A helical minibinder against a SinR family protein

The starting design was a minibinder of 91 residues, which lay with three helices and a loop against the strands and loops of its target, a SinR family protein from a Rubrobacteraceae bacterium. Every structure and outcome described here was computed, and none was measured in a laboratory.

Target sequence: MPAYIVEYGLRDPDKNHPRLATAIKEKYRYWRILEFTWIIEASESAPQIYDYLETKIDQNDKLFVCRLAGDAALTESFSDEGTAWLERIL

Starting binder: SKEEEIAEGFYEIARMSQEIYERAESEEIKTAQIILIVQGLMLAESDSPEMIKRKLKDMLELLDAAIEMSEEHKEALEKVKEKVLELVKLS

The two are predicted to dock like this:
Amino acid sequence: MPAYIVEYGLRDPDKNHPRLATAIKEKYRYWRILEFTWIIEASESAPQIYDYLETKIDQNDKLFVCRLAGDAALTESFSDEGTAWLERIL
Amino acid sequence: SKEEEIAEGFYEIARMSQEIYERAESEEIKTAQIILIVQGLMLAESDSPEMIKRKLKDMLELLDAAIEMSEEHKEALEKVKEKVLELVKLS
Repeated sequence: MPAYIVEYGLRDPDKNHPRLATAIKEKYRYWRILEFTWIIEASESAPQIYDYLETKIDQNDKLFVCRLAGDAALTESFSDEGTAWLERIL
Repeated sequence: SKEEEIAEGFYEIARMSQEIYERAESEEIKTAQIILIVQGLMLAESDSPEMIKRKLKDMLELLDAAIEMSEEHKEALEKVKEKVLELVKLS
């Protein structure tokens, strides 16, 4: 089963952190390696995982989902420069 | 300004981590660098001092783990950690 990195940045981490953490724990086998970083196992693609978890954060929050050695999906609120940088290296 | 210095520091962390990512053969080290790059880019664009402080703590924990795992990249990773510690002082 594929493994994914889930990394997020919340503008107000106390407001949205429980909703997002609960959504991850309820749907996926998970390992929380850092306060805002998880490894999960899922049969869905990175875009599908991203679409689900995005519903649990606010518009100014950032979410990144990347398959280990594979595909990545990221929030639209990254700057054009940041998005281009990530697309070059991944 | 202080905010500009902090943002530039995070872009520098992302650049340093990209260099390590490109050289590393270990999947664990490569994964750690992807996380650091993303953390840096998120924080360079952040207007949340609380988020910056808490993610800096995540960055240090990750760097300590990566340094322990890699003698080959230890020196480069310690330089990334030194930059993170500079930003802790500024923020």

The binder's first helix rested against target W85 and I89. Its second laid I34, I35, V38 and M42 across a surface that included target I5, E7 and F64. The following loop reached target R11 and K62, and the third helix met target F36 and its neighbours through a mixture of packing and polar bonds. Each step was made on the best design so far, called the current lead.

The first step was R54->K in the third helix, where the arginine lay against target P13 and F36 and formed salt bridges with D14 and E35. The predicted consequence was greatly weakened binding. Lysine kept E35 and F36 but lost P13 and D14. The charge was unchanged, so the likely difference was arginine's broad guanidinium group, which can engage several partners at once.

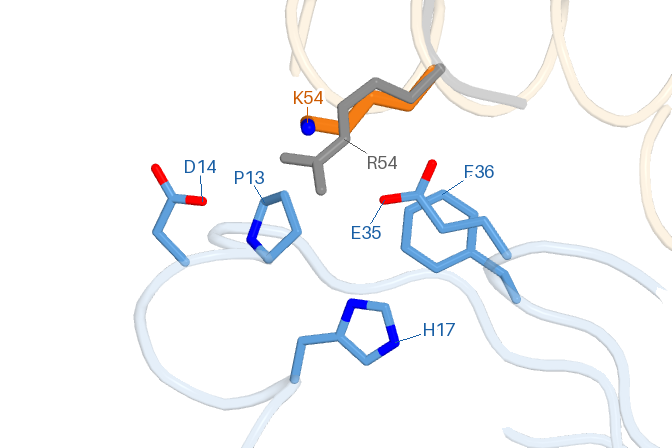
R54->K near target P13, D14, E35 and F36, with the old side chain gray, the new one orange and target residues blue. These views use one predicted model apiece and draw its polar contacts as dashes; some don't hold up in repeat predictions, and the text doesn't count them.

The second step combined K30->R and L41->F in the second helix. K30 had no lasting contact, while L41 touched target W85 and L86. With the binder so altered, its modelled grip loosened. Neither new residue engaged the target, and binder A14, R15 and Q18 lost contacts with W85. That loss may have contributed, though neither substitution could be blamed alone.

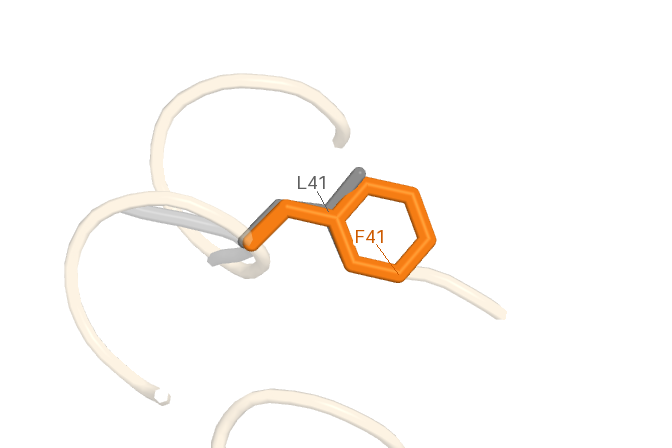
L41->F, with no target residue near enough to be drawn.

The third step paired E45->D with L62->E. The loop residue E45 had lain against target K62, F78 and S79, hydrogen bonding to the last, while binder L62 in the third helix touched target L34. Compared with the current lead, this variant showed a large loss of predicted affinity. It could not be placed reliably on the target, so its contacts were unknown. Shortening one side chain and putting charge beside a leucine were both plausible costs.

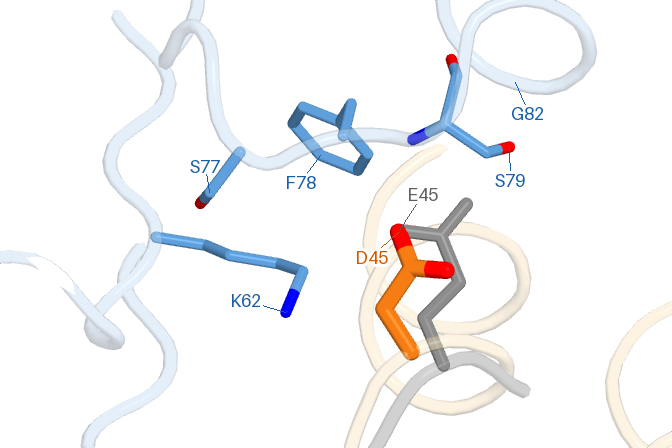
E45->D laid onto the earlier pose, near target K62, F78 and S79.

The fourth step made M42->L and D47->E. Binder M42 spanned target E7, Y8, K62, L63 and F78, and D47 in the loop formed a salt bridge with R11. The prediction was that, should both be made, recognition would deteriorate. Leucine retained only Y8 and K62, and glutamate merely grazed R11 and K62. Binder R15 and Q18 also left target W85. New contacts elsewhere, including a salt bridge from binder E45 to target K62, apparently did not compensate.

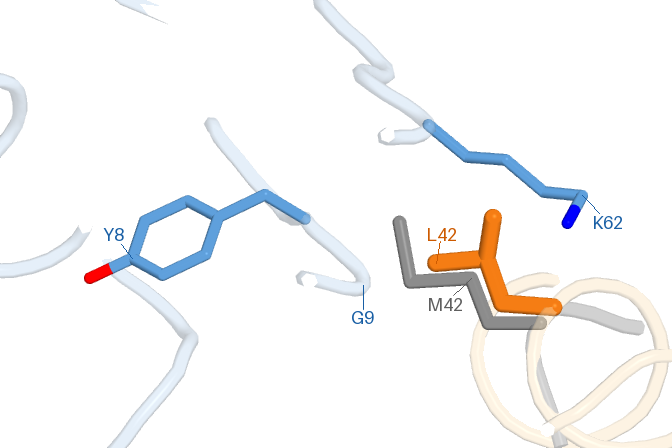
M42->L beside target Y8, G9 and K62.

The fifth step applied M42->L alone, replacing the same widely connected methionine. The computed consequence was weakened binding. Leucine again reached only target Y8 and K62, and binder I34 came away from target F64. This substitution thus carried a cost of its own, probably because a shorter, branched side chain could not follow the surface as flexible methionine did.

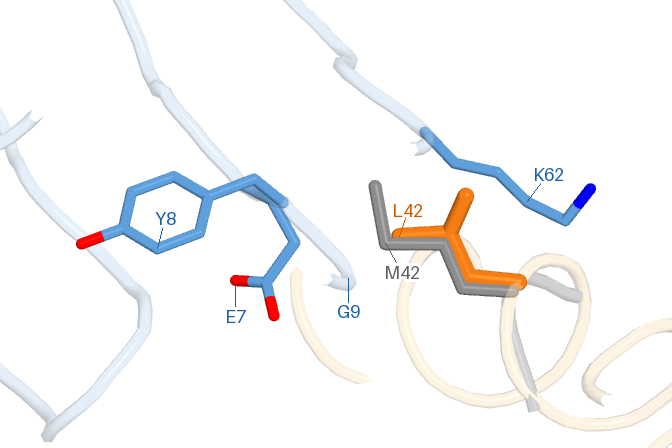
M42->L among target E7, Y8, G9 and K62.

In the sixth step, E27->G removed a side chain of the second helix that only brushed target A69. The binder's predicted grip was thereby loosened. Glycine made no lasting contact, but so small a change at the interface hardly explained the result. Glycine's tendency to destabilize helices was one possible cause.

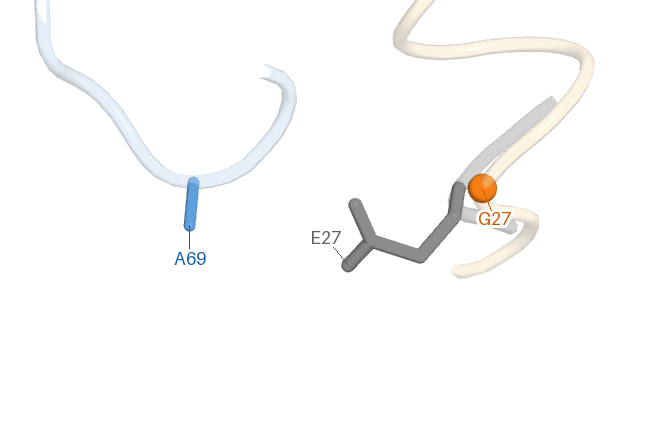
E27->G near target A69.

The seventh step joined Y21->H and D58->N. Y21 in the first helix grazed target I89. D58 in the third lay against target L34 and E35 and hydrogen bonded to the backbone of E35 and F36, despite the nearby negative charges of E7 and E35. Relative to the current lead, computed affinity fell sharply. Histidine made no lasting contact, asparagine kept only L34, and binder Q18 left target W85. A carboxylate accepts hydrogen bonds from backbone NH groups particularly well, so losing it may have mattered, although the pairing left this uncertain.

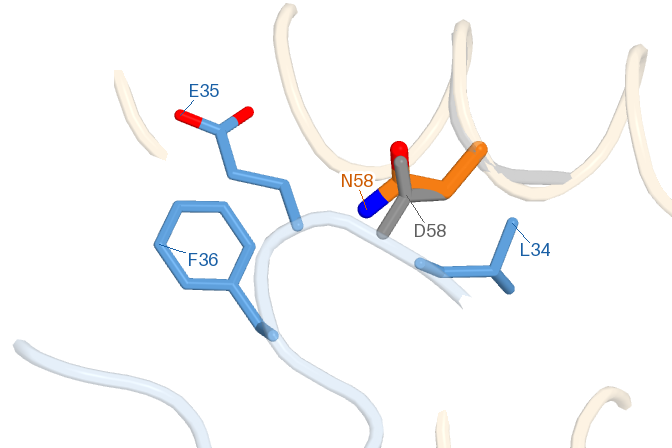
D58->N beside target L34, E35 and F36.

The eighth step, D47->W, replaced the loop aspartate that formed a salt bridge with target R11. With this substitution, recognition was predicted to improve, and the variant became the current lead. Tryptophan lay against target G9, L10, R11 and K62. Binder E45 gave up its hydrogen bonds to target S79 for salt bridges with R11 and K62, and the backbone of binder S46 bonded to R11. The broad indole ring probably suited the surface left open by glycine and the long side chains around it, while E45 took over the charge pairing.

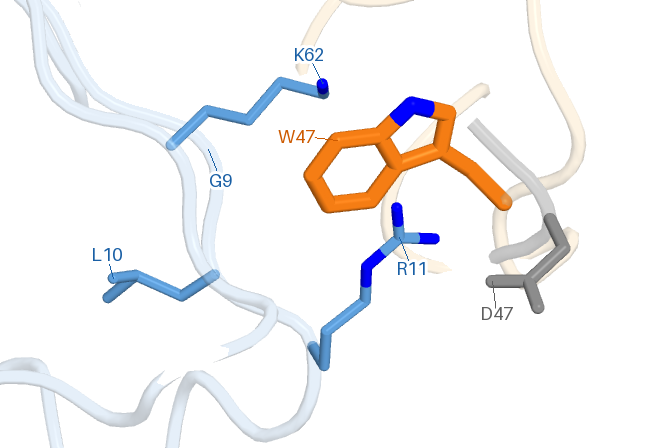
D47->W against target G9, L10, R11 and K62.

The ninth step combined L41->A and E45->Q. In the new lead, L41 touched target G82, W85 and L86, and E45 held its two salt bridges. The modelled consequence was much weaker binding. The binder shifted, alanine made no lasting contact, and glutamine only skimmed target K62. Removing the charge between two basic residues was a likely cost, but it could not be separated from the loss of leucine's bulk.

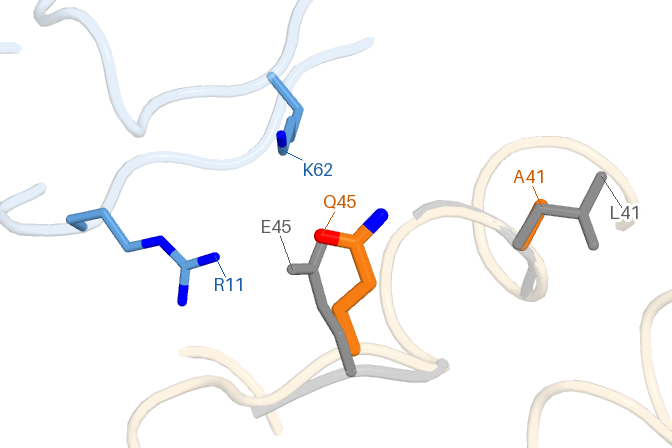
E45->Q and L41->A, with target R11 and K62.

The tenth step was K55->Y in the third helix, where lysine hydrogen bonded to the backbone of target Y8 and rested on F36. So altered, the binder was predicted to hold far more loosely. Yet tyrosine bonded to the backbone of both Y8 and L10 and touched Y8, G9 and F36, so the contacts did not explain the loss. Perhaps positive charge was needed between binder D58 and target E7, with which the lysine had formed a salt bridge in the starting design.

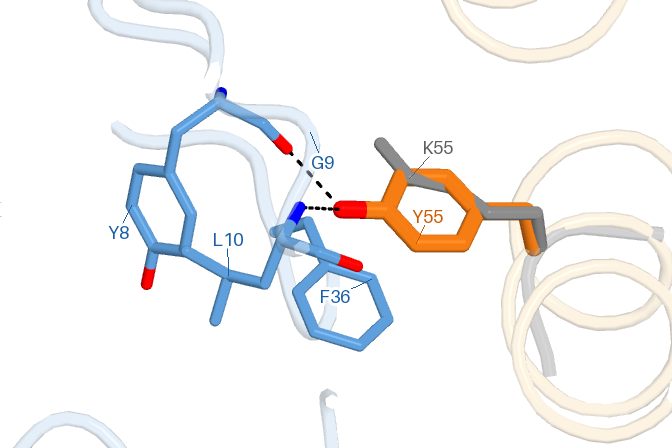
K55->Y among target Y8, G9, L10 and F36.

The eleventh step tried L41->F alone, replacing the leucine that touched target G82, W85 and L86. Compared with the current lead, the variant showed essentially no change in predicted affinity, and it was not carried forward. The binder shifted and phenylalanine made no lasting contact, suggesting that these contacts were dispensable in this lead. The earlier loss with L41->F had involved both a second substitution and a different lead.

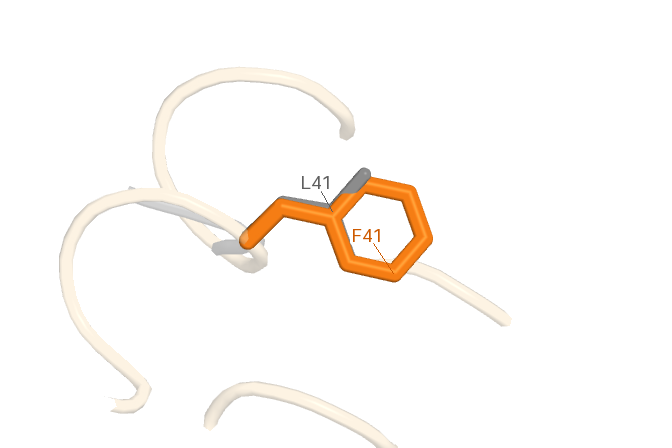
L41->F, with no target residue within drawing range.

The twelfth step, D58->L, exchanged the aspartate bonded to the backbone of target E35 and F36 for a nonpolar residue of similar size. Should this be made, the prediction ran, recognition would deteriorate severely. Leucine touched E35 and F36 but could not hydrogen bond through its side chain, and binder I35 and M51 lost contact with target I5 and L10, respectively. The polar bonds were apparently worth more than relief from the neighbouring like charge.

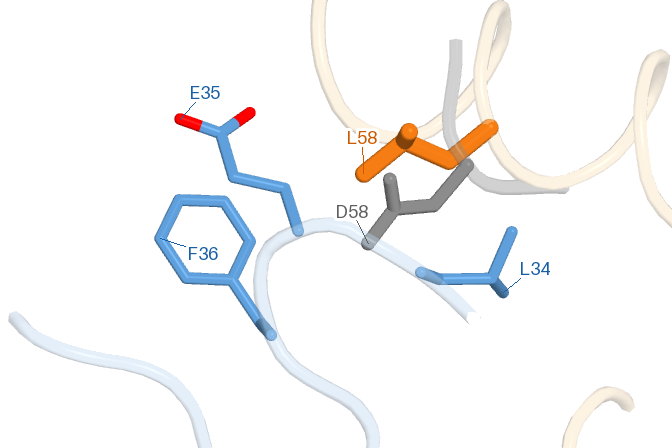
D58->L beside target L34, E35 and F36.

The thirteenth step paired Y11->F with E45->T. Binder Y11 in the first helix touched target W85, and E45 bridged target R11 and K62. The expected consequence was weakened binding. Phenylalanine lost W85, and the short, neutral threonine scarcely reached either basic residue. All three replacements of E45 had now accompanied predicted losses, consistent with a need for both length and charge, although none had been tested alone.

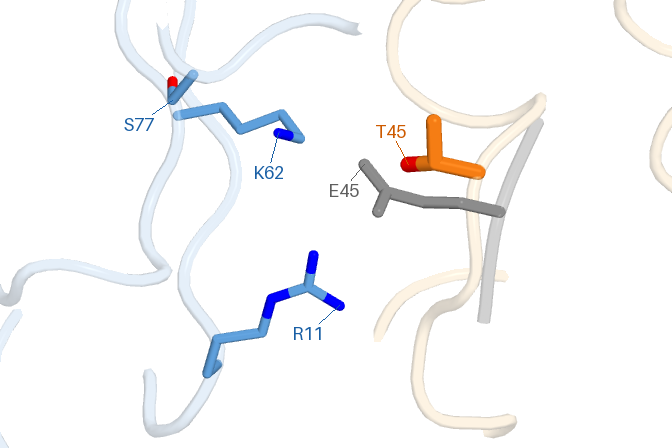
E45->T near target R11, K62 and S77.

In the fourteenth step, A14->V enlarged a residue of the first helix that rested on target W85. The binder's modelled grip stayed much as it was, and the current lead was retained. Valine made no lasting contact, another suggestion that this lead depended little on W85.

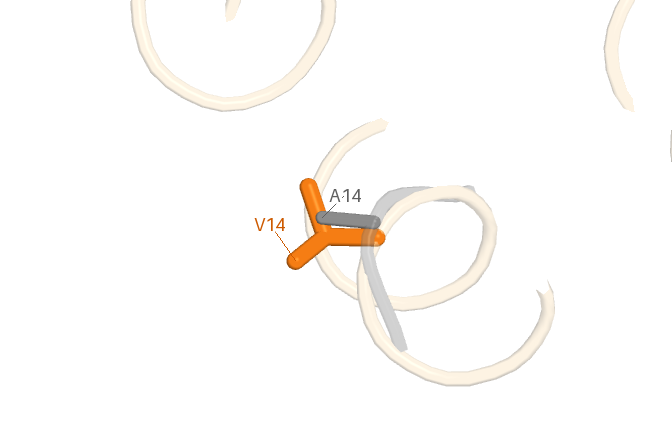
A14->V, with no target residue close enough to be shown.

The fifteenth step made E22->D and I37->H. E22 in the first helix had no lasting contact, and I37 in the second touched target I89. Against the current lead, the variant showed a gain in predicted affinity, and both substitutions were carried forward. Aspartate just brushed target T75, while histidine held no steady partner. These contacts did not account for the gain, and neither substitution could be credited separately.

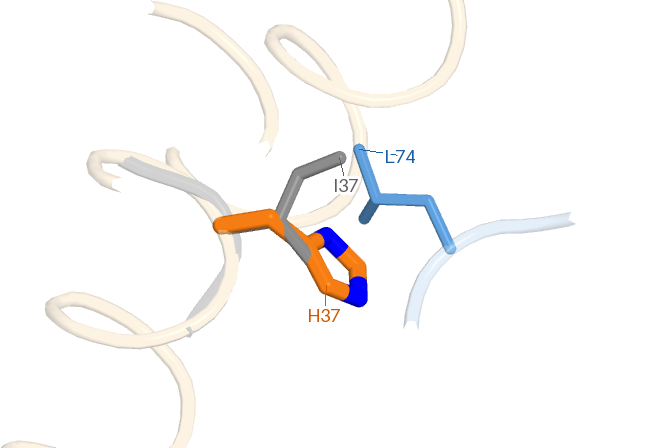
I37->H near target L74.

The sixteenth step combined A32->V and D58->E. A32 in the second helix had no lasting contact, whereas D58 still bonded to the backbone of target E35 and F36. With both made, recognition was expected to deteriorate greatly. Valine stayed clear of the target and glutamate kept the backbone bonds, but target E7 lost its contact with binder M42 and its salt bridge with binder K55. The longer acid may have satisfied its own partners while displacing its neighbours, although valine, which is less suited to helices, could also have contributed.

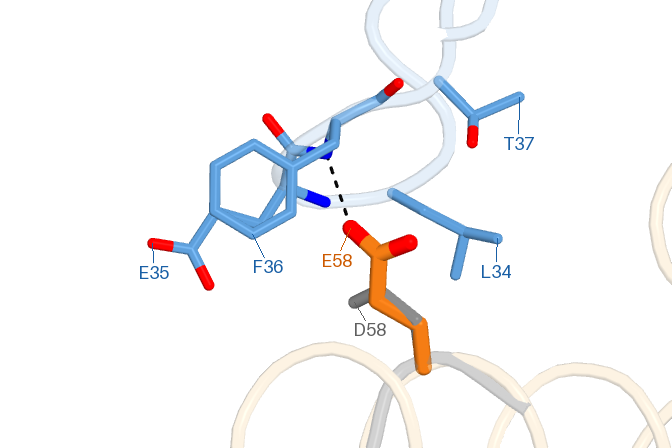
D58->E beside target L34, E35, F36 and T37.

The seventeenth step, W47->Y, changed the loop residue lying against target G9, L10, R11 and K62. The predicted consequence was greatly weakened binding. Tyrosine kept G9 and L10 but lost R11 and K62, and the binder shifted. An aromatic ring was apparently not enough, and the larger indole seemed necessary to span all four residues.

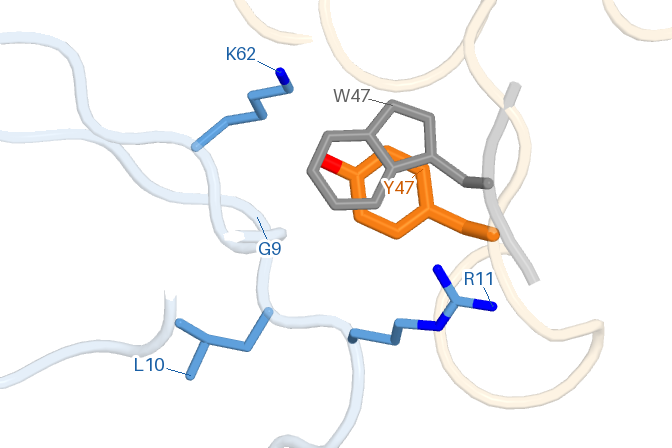
W47->Y near target G9, L10, R11 and K62.

The best design overall was the lead from the fifteenth step, carrying E22->D, I37->H and D47->W. It was predicted to bind better than the starting design, and its interface was modelled with confidence.

Final binder: SKEEEIAEGFYEIARMSQEIYDRAESEEIKTAQIILHVQGLMLAESWSPEMIKRKLKDMLELLDAAIEMSEEHKEALEKVKEKVLELVKLS

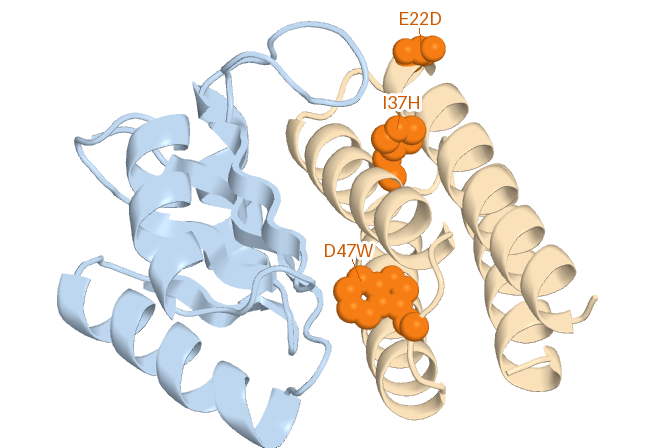
The final complex, with the target pale blue, the binder pale orange and the side chains that differ from the start as orange spheres.

Taken together, the predictions favored a binder centred on the target's E7 to R11 stretch, L34 to F36, and K62. They favored tryptophan at binder position 47 to cover target G9, L10, R11 and K62, and flexible methionine at 42 to reach E7, Y8 and K62. Glutamate at 45 paired with both basic residues, though the evidence for it came only from combined substitutions. In the third helix they favored arginine at 54 beside target E35 and F36, lysine at 55 for E7 and the Y8 backbone, and a short aspartate at 58 for the backbone of E35 and F36. Binder I34, I35, V38 and M51 supplied nonpolar packing but were never varied.

Contacts with target W85 and I89 were absent from the final interface, and binder positions 14 and 41 tolerated larger nonpolar residues once W47 was present. The predictions argued against glycine at binder position 27, against removing the charge at 55 or 58, and against assuming that similar side chains are interchangeable, since lysine for arginine at 54, leucine for methionine at 42 and tyrosine for tryptophan at 47 each lost both reach and predicted affinity.